# Editing a minibinder against a RelE/ParE family toxin

An exposed strand edge poses two chemical problems at once: its backbone needs hydrogen-bond partners in the proper geometry, and the surrounding nonpolar and charged side chains need compatible neighbors. That was the situation on this target, a bacterial RelE/ParE family toxin from a type II toxin-antitoxin system. All structures and effects on binding here were computed predictions, not measurements.

Target sequence: MPPRPLQITAFTRPNSKFAKMVRRLPSRMQRELERVIDELCAGELAPGRNLERLRIGDNFYSVRLNRNFRFVFSILDDGIGWAIAVGPHDTAYEVAERSQQ

Starting binder sequence: EVLLYLKFPTSNGPHSILMWPDGDEKGAKAAFAAMRQIINSLDISEKDKKKALKELDKLEKAFWKQYKKENQ

Folding the sequences together gives this model.
């Protein structure tokens, strides 16, 4: 496990698809997503986030919001996090796979 | 709405800005202008302001590059 695999300073998604996924989350998961993004940008993930690099896409990663919910993102060349999907486990990965073509 | 989140360190501790502006070009431009005003108004050193603005420039460049691709 690398000691400092990611250096992320920001997150963005320049369309409404991600915002729509966020709005469908329970309120507690919306707050948890904000915490996870802050942790990723601080380089200090809370225990249990289970950061994984996915086989799909180029530099796709996932983290847990809780046991049931995932946030999928990638990292652009300049250290900008790219928000791809958030939601229940299977839904988040399906959205991420479809974003690949 | 579109996601804009920026986090940067300062000598007074880390600071973050989160915005969900409207997803049109006008809304995004206004949001980036607001983020610059926020950074410039912080009670932090000019060195910290310059570093934060540099990170914001990176975010804005990435945003507009992808905005064109995702909204055509």
């Amino acid at each position: 496990m690398p000691p400092r695999p990611l250096q992320i300073t920001a997150f963005t998604r320049p369309n409404s698809k991600f915002a729509k996924m966020v709005r469908r989350l329970p309120s507690r998961m919306q707050r948890e997503l904000e915490r996870v993004i802050d942790e990723l940008c601080a380089g200090e993930l809370a225990p249990g986030r289970n950061l994984e690099r996915l086989r799909i896409g180029d530099n796709f990663y996932s983290v847990r919001l809780n046991r049931n919910f995932r946030f999928v993102f990638s990292i652009l060349d300049d250290g900008i996090g790219w928000a791809i999907a958030v939601g229940p486990h299977d839904t988040a990965y399906e959205v991420a796979e479809r974003s690949q073509q | 709405e579109v996601l804009l989140y920026l986090k940067f360190p300062t000598s007074n501790g880390p600071h973050s800005i989160l915005m969900w502006p409207d997803g049109d070009e006008k809304g995004a431009k206004a949001a980036f202008a607001a983020m610059r005003q926020i950074i410039n108004s912080l009670d932090i050193s000019e060195k910290d302001k310059k570093k934060a603005l540099k990170e914001l420039d990176k975010l804005e460049k990435a945003f507009w590059k992808q905005y064109k691709k995702e909204n055509q």

The 72-residue binder paired its first strand with the target backbone at T9, F11 and R13, while its second helix lay across target residues including P14, I80 and W82. Each variant was made from the best design so far, called the template, and compared with it.

## L4->Y

Binder L4, in the first strand, only grazed target F11 and T12. Taken alone, the L4->Y variant was predicted to bind far less tightly than the template. No reliable complex emerged, so contacts cannot explain the result. The larger ring may have disturbed the packing that positioned the strand.

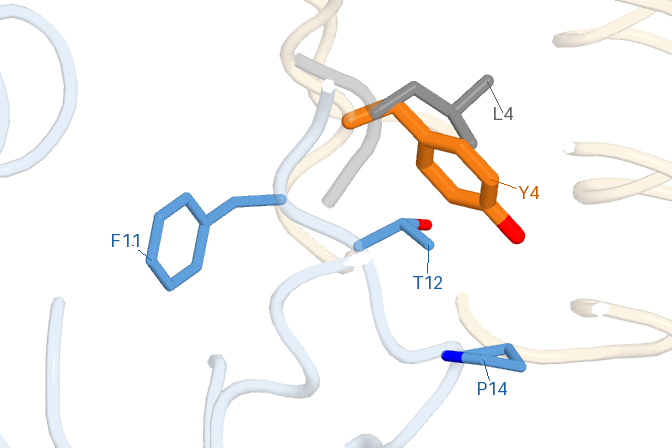
L4->Y near target F11, T12 and P14, with the old side chain gray, the new one orange and target residues blue. Here and below, any dashes link polar atoms that lie close in one sampled model; the text counts only contacts that most of the models share.

## Y5->H

Binder Y5 paired its backbone with target F11, lay against F11, I37, D38 and C41, and hydrogen-bonded to D38. In silico, Y5->H lowered affinity sharply. The variant could not be placed with confidence. Histidine is shorter and more polar, and probably could not cover the nonpolar patch while also reaching target D38.

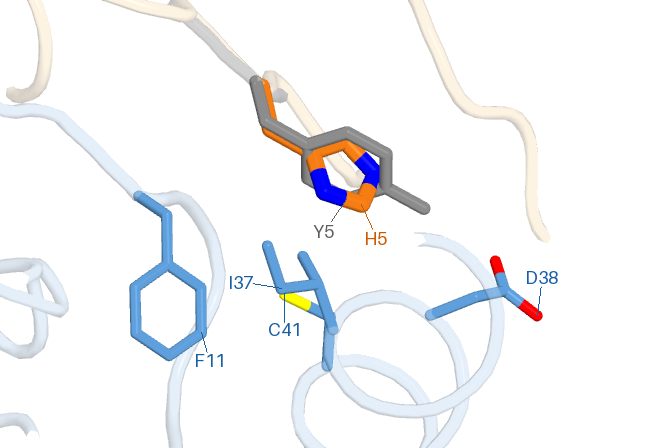
Y5->H, laid onto the earlier design's pose, with target F11, I37, D38 and C41.

## Q66->V

Binder Q66, in the second helix, rested on target P14 and W82. After Q66->V, predicted affinity was about the same, and the template was retained. Valine kept both contacts, although a backbone hydrogen bond between binder L3 and target R13 disappeared. The glutamine amide apparently contributed little.

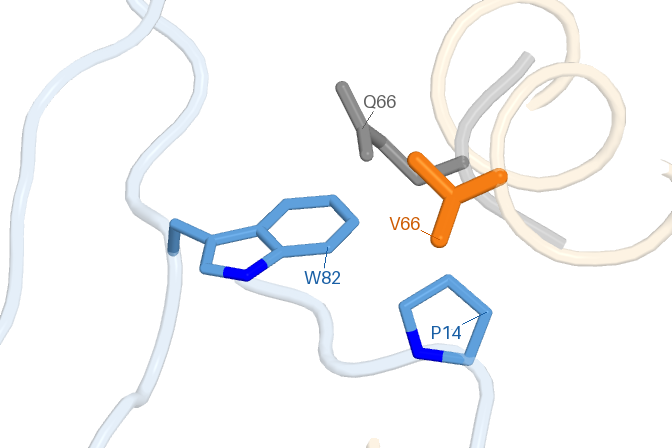
Q66->V beside target P14 and W82.

## F63->E

Binder F63, also in the second helix, sat against target P14. The F63->E edit greatly weakened modelled affinity. It left no trustworthy pose to inspect. Aromatic faces associate well with proline rings, whereas a carboxylate here would probably lose hydration without adequate compensation.

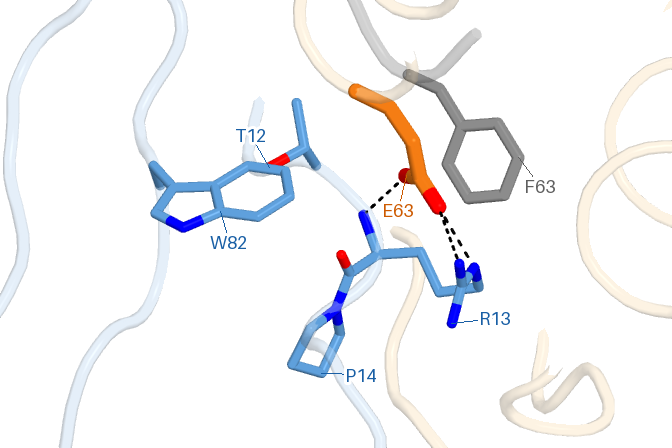
F63->E with target T12, R13, P14 and W82.

## E1->V

The binder's N-terminal E1 formed a salt bridge with target R23. The E1->V variant lost much of its predicted affinity. Valine found no stable partner, and contacts shifted elsewhere: binder L3 traded target T12 for I37, for example, and binder W20 left target F18. The charge pair may have helped hold this end of the binder in position.

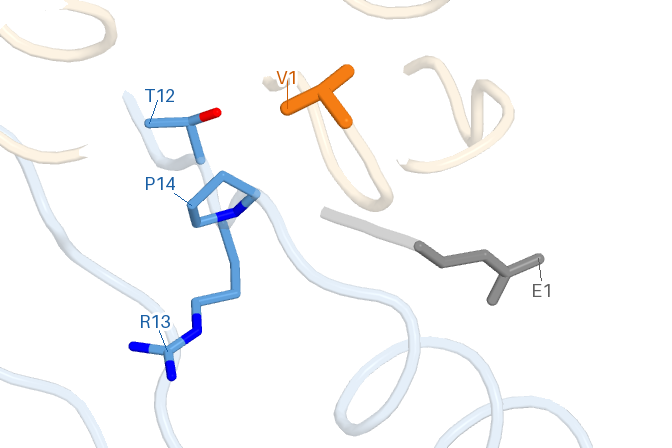
E1->V, with the old binder laid onto the new pose, near target T12, R13 and P14.

## W20->Y

Binder W20, in a loop, covered F18 and A19 on a target helix. In the W20->Y variant, computed binding was weaker than in the template. Tyrosine still touched A19 but no longer F18, suggesting that a single ring could not span the surface as the indole had.

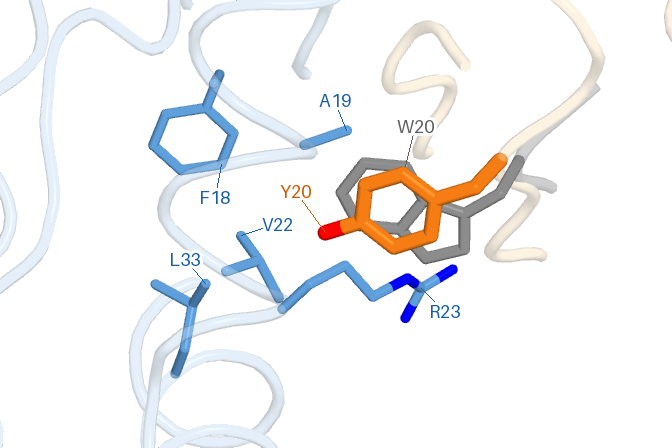
W20->Y with target F18, A19, V22, R23 and L33.

## K7->L

Binder K7, in the first strand, made a backbone hydrogen bond to target T9, contacted D38, C41 and A42, and formed a salt bridge with D38. On its own, K7->L was expected to loosen binding greatly. Leucine retained only the C41 contact, and binder E55 stopped packing against target T9. Charge, packing and strand pairing were lost together, so the salt bridge alone could not be blamed. This end of the strand may simply have been poorly seated.

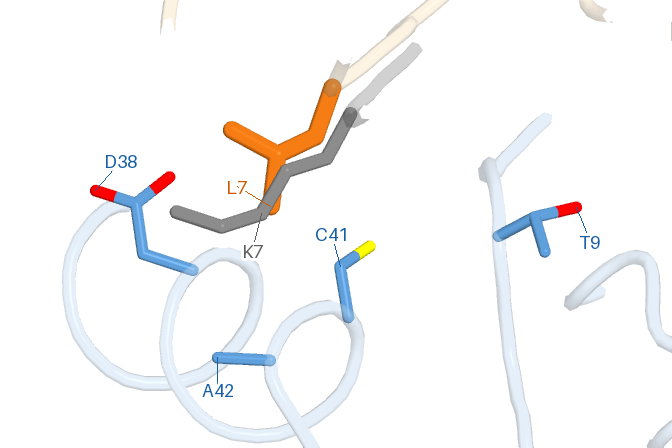
K7->L beside target T9, D38, C41 and A42.

## A62->V

Binder A62, in the second helix, touched target I80. In silico, A62->V raised affinity, and this variant became the template. Valine kept the I80 contact and also reached target D78. Its two extra carbons probably filled spare room beside the nonpolar isoleucine, enough to outweigh valine's weaker preference for helices.

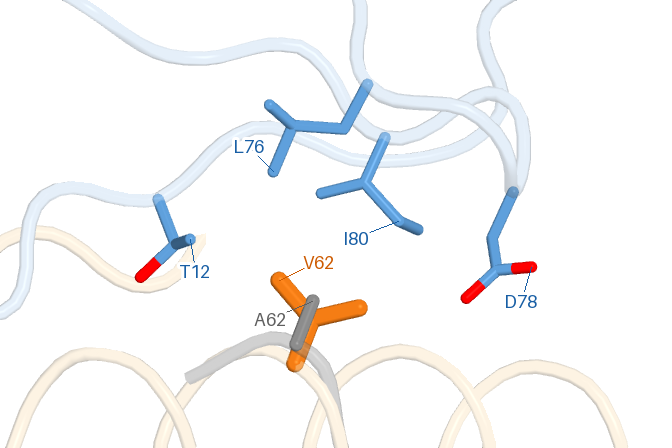
A62->V with target T12, L76, D78 and I80.

## Q66->E

In the new template, binder Q66 contacted only target W82. After Q66->E, modelled affinity was essentially unchanged, and the edit was not carried forward. Glutamate lay against target P14 and W82. Since amide, acidic and branched nonpolar side chains fared alike, this position seemed fairly indifferent to chemistry.

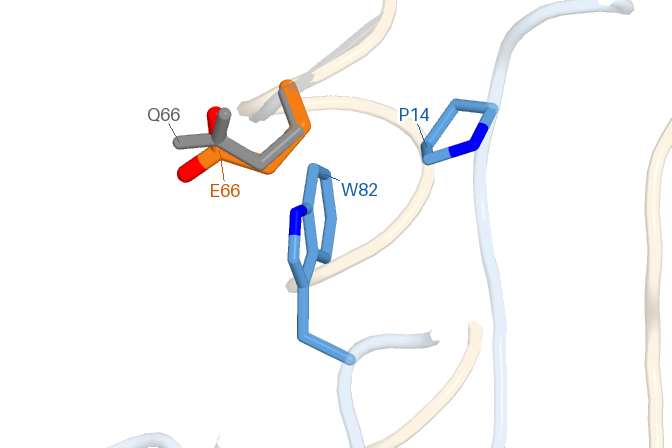
Q66->E next to target P14 and W82.

## Y5->V

Binder Y5 still paired with target F11, packed against F11, I37 and C41, and hydrogen-bonded to D38. The Y5->V edit severely weakened predicted affinity. No convincing bound arrangement was found. Valine suits strands, but that was apparently not enough: like histidine, it lacks the reach of tyrosine's ring and hydroxyl.

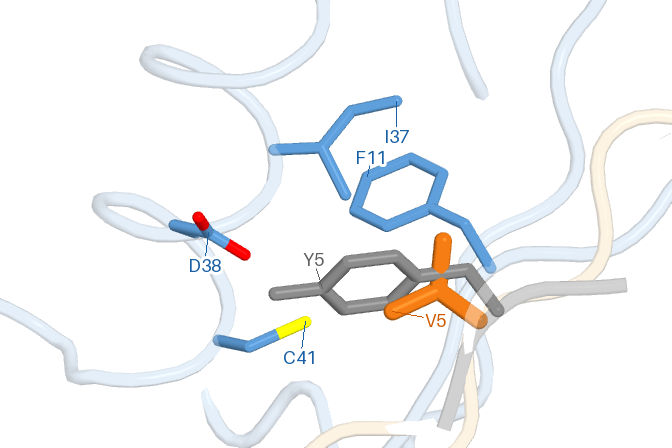
Y5->V with target F11, I37, D38 and C41.

## F63->A

Binder F63 had target P14 as its partner. The F63->A variant lost affinity in the prediction. Alanine touched target W82 instead, and distant contacts moved: binder W20 gained target L33 and E34, while binder V2, L3 and K7 lost packing against target N15, T12 and D38, respectively. Removing the ring may have let the binder settle into a less favorable position.

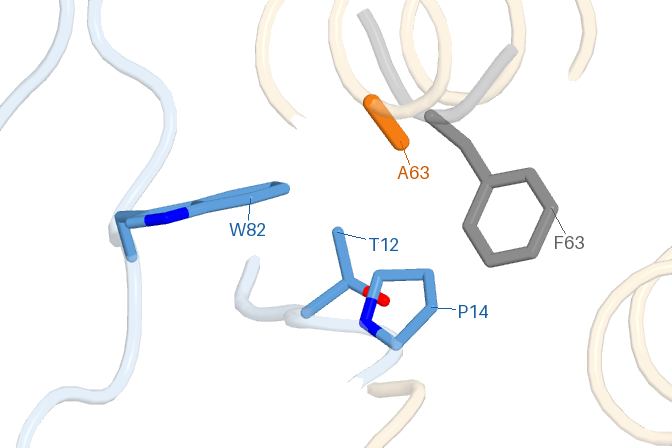
F63->A near target T12, P14 and W82.

## L6->R

Binder L6, in the first strand, made only marginal contact with target T9 and A10. In the L6->R variant, the predicted association was much weaker than in the template. The pose was too uncertain to interpret. Side chains alternate sides along a strand, so binder L4 and L6 plausibly both supported the binder's own core, where a charge would be costly.

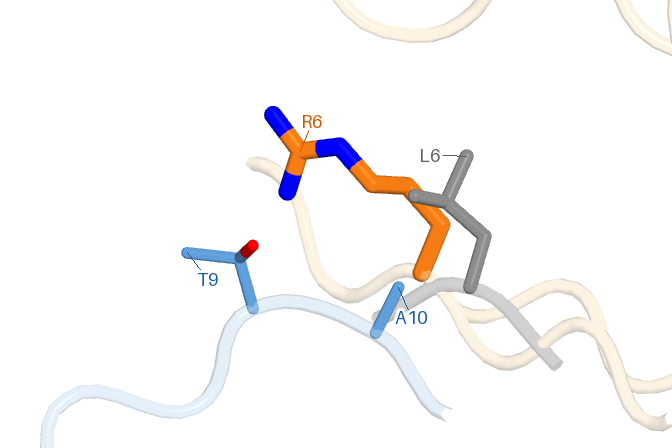
L6->R beside target T9 and A10.

## L59->A

From the second helix, binder L59 nestled against target A10, T12 and I80. Taken alone, L59->A was predicted to make binding far less tight. The binder had no dependable placement. Cutting leucine back to a methyl group probably left a gap where the helix met the target's sheet.

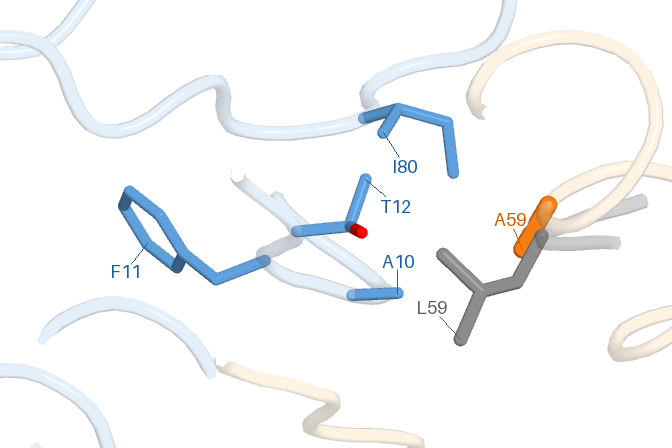
L59->A with target A10, F11, T12 and I80.

## F63->M

This edit replaced binder F63, the ring against target P14, with a flexible nonpolar chain. In silico, F63->M lowered affinity steeply. Yet methionine touched target T12, P14 and W82, and binder G23 gained a backbone hydrogen bond to target N15. Binder V2, L3 and K7 lost the same packing as with alanine, again hinting that the ring set the binder's position. The contacts do not explain why the drop was larger with methionine.

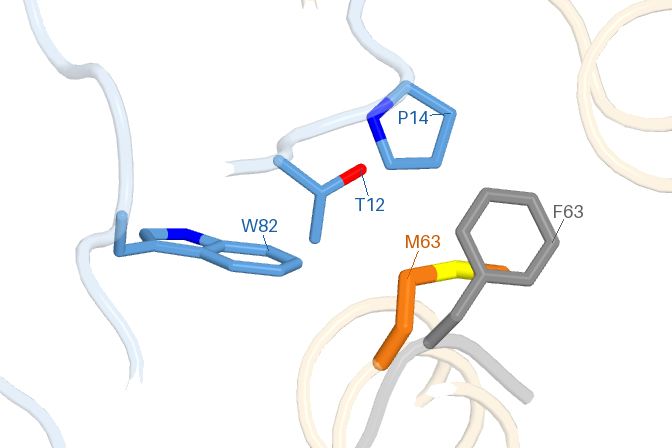
F63->M among target T12, P14 and W82.

## K7->Y

Binder K7 still paired with target T9, contacted D38, C41 and A42, and held its salt bridge to D38. After K7->Y, predicted affinity was higher, so the edit joined V62 in the template. Tyrosine gave up D38 but, unlike leucine, preserved the T9 backbone bond and both the C41 and A42 contacts. Binder Y5 also reached target A10, and binder K58 hydrogen-bonded to the backbone of target D78. A flat ring on these small residues may have seated the strand well enough to make the salt bridge dispensable.

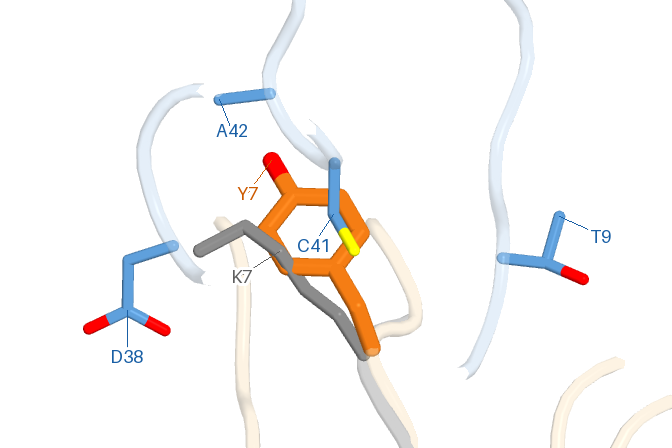
K7->Y with target T9, D38, C41 and A42.

## W20->R

Binder W20 now spanned target F18, A19 and V22. The W20->R edit greatly weakened computed affinity. Arginine merely brushed target V22 and E34. Binder E1 gained target A19, while binder Y5 lost target A10. Together with the tyrosine variant, this suggested that the patch needed broad nonpolar coverage, which a long charged chain supplies poorly.

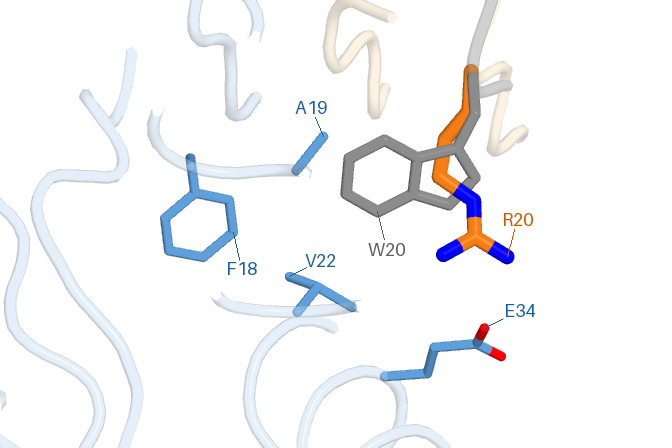
W20->R near target F18, A19, V22 and E34.

## Y67->W

Binder Y67, in the second helix, leaned on target P14. The Y67->W variant roughly kept its predicted affinity and was not adopted. Tryptophan maintained the P14 contact, but binder E70 lost its salt bridge to target R13 and its contact with W82, and binder N71 lost its hydrogen bond to target P14. Either the larger ring compensated or those interactions contributed little.

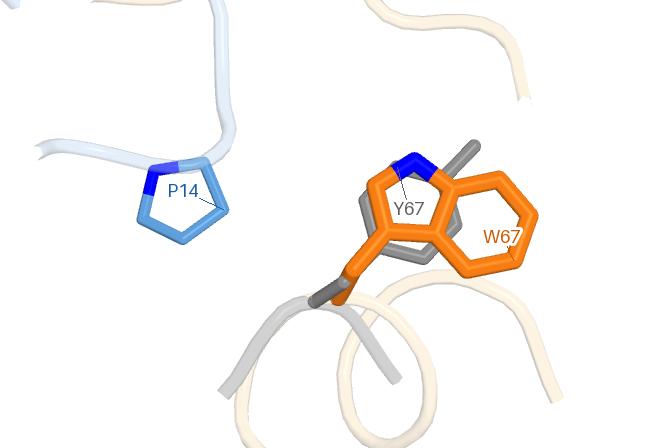
Y67->W against target P14.

## L59->R

Binder L59 still sat among target A10, T12 and I80. In the L59->R variant, modelled binding was far weaker than in the template. Arginine kept A10 and I80, lost T12, and hydrogen-bonded to target T9 and the D78 backbone. Binder E55 and K58 lost their bonds to those same partners. The edit thus seemed merely to exchange hydrogen bonds while placing a charge where leucine had fitted.

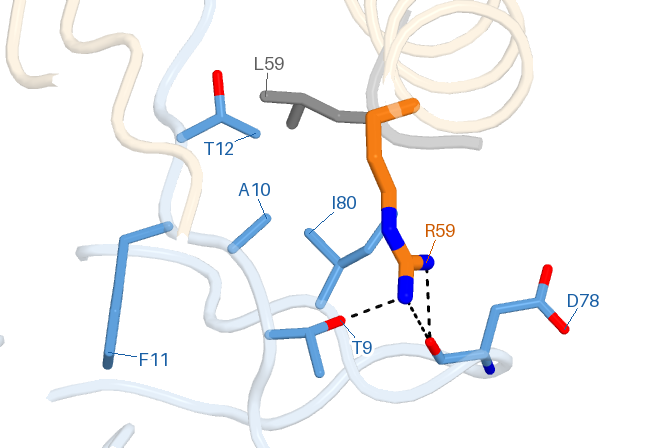
L59->R with target T9, A10, F11, T12, D78 and I80.

## The final design and what the target favors

The best design carried A62->V and K7->Y. Its modelled interface was confident, and it was predicted to bind far better than the starting binder.

Final sequence: EVLLYLYFPTSNGPHSILMWPDGDEKGAKAAFAAMRQIINSLDISEKDKKKALKELDKLEKVFWKQYKKENQ

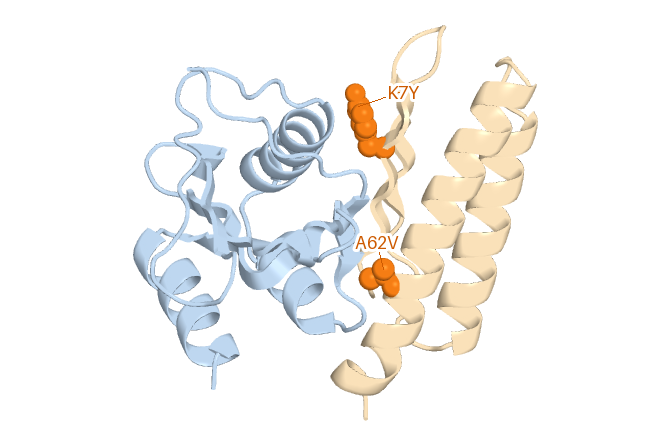
The whole final complex, with the target pale blue, the binder pale orange and the side chains from A62->V and K7->Y as orange spheres.

The predictions favored a binder strand paired with target T9, F11 and R13. On that strand, they preferred tyrosine at position 5, covering target F11, I37 and C41 while bonding to D38, and another tyrosine at position 7, over target C41 and A42. Nearby, they favored an acidic residue at binder position 1 for target R23, and tryptophan at position 20 across target F18, A19 and V22.

On the binder's second helix, the preferred residues were leucine at 59 and valine at 62 around target I80, with phenylalanine at 63 against target P14. Binder position 66 was tolerant, and 67 accepted either aromatic residue tried.

The predictions disfavored shrinking binder Y5, W20, L59 or F63, putting charges at 20, 59 or 63, and introducing tyrosine at 4 or arginine at 6, even though those leucines hardly met the target. Additional contacts alone were a poor guide: the favored edits appeared to improve nonpolar fit while leaving the strand pairing intact.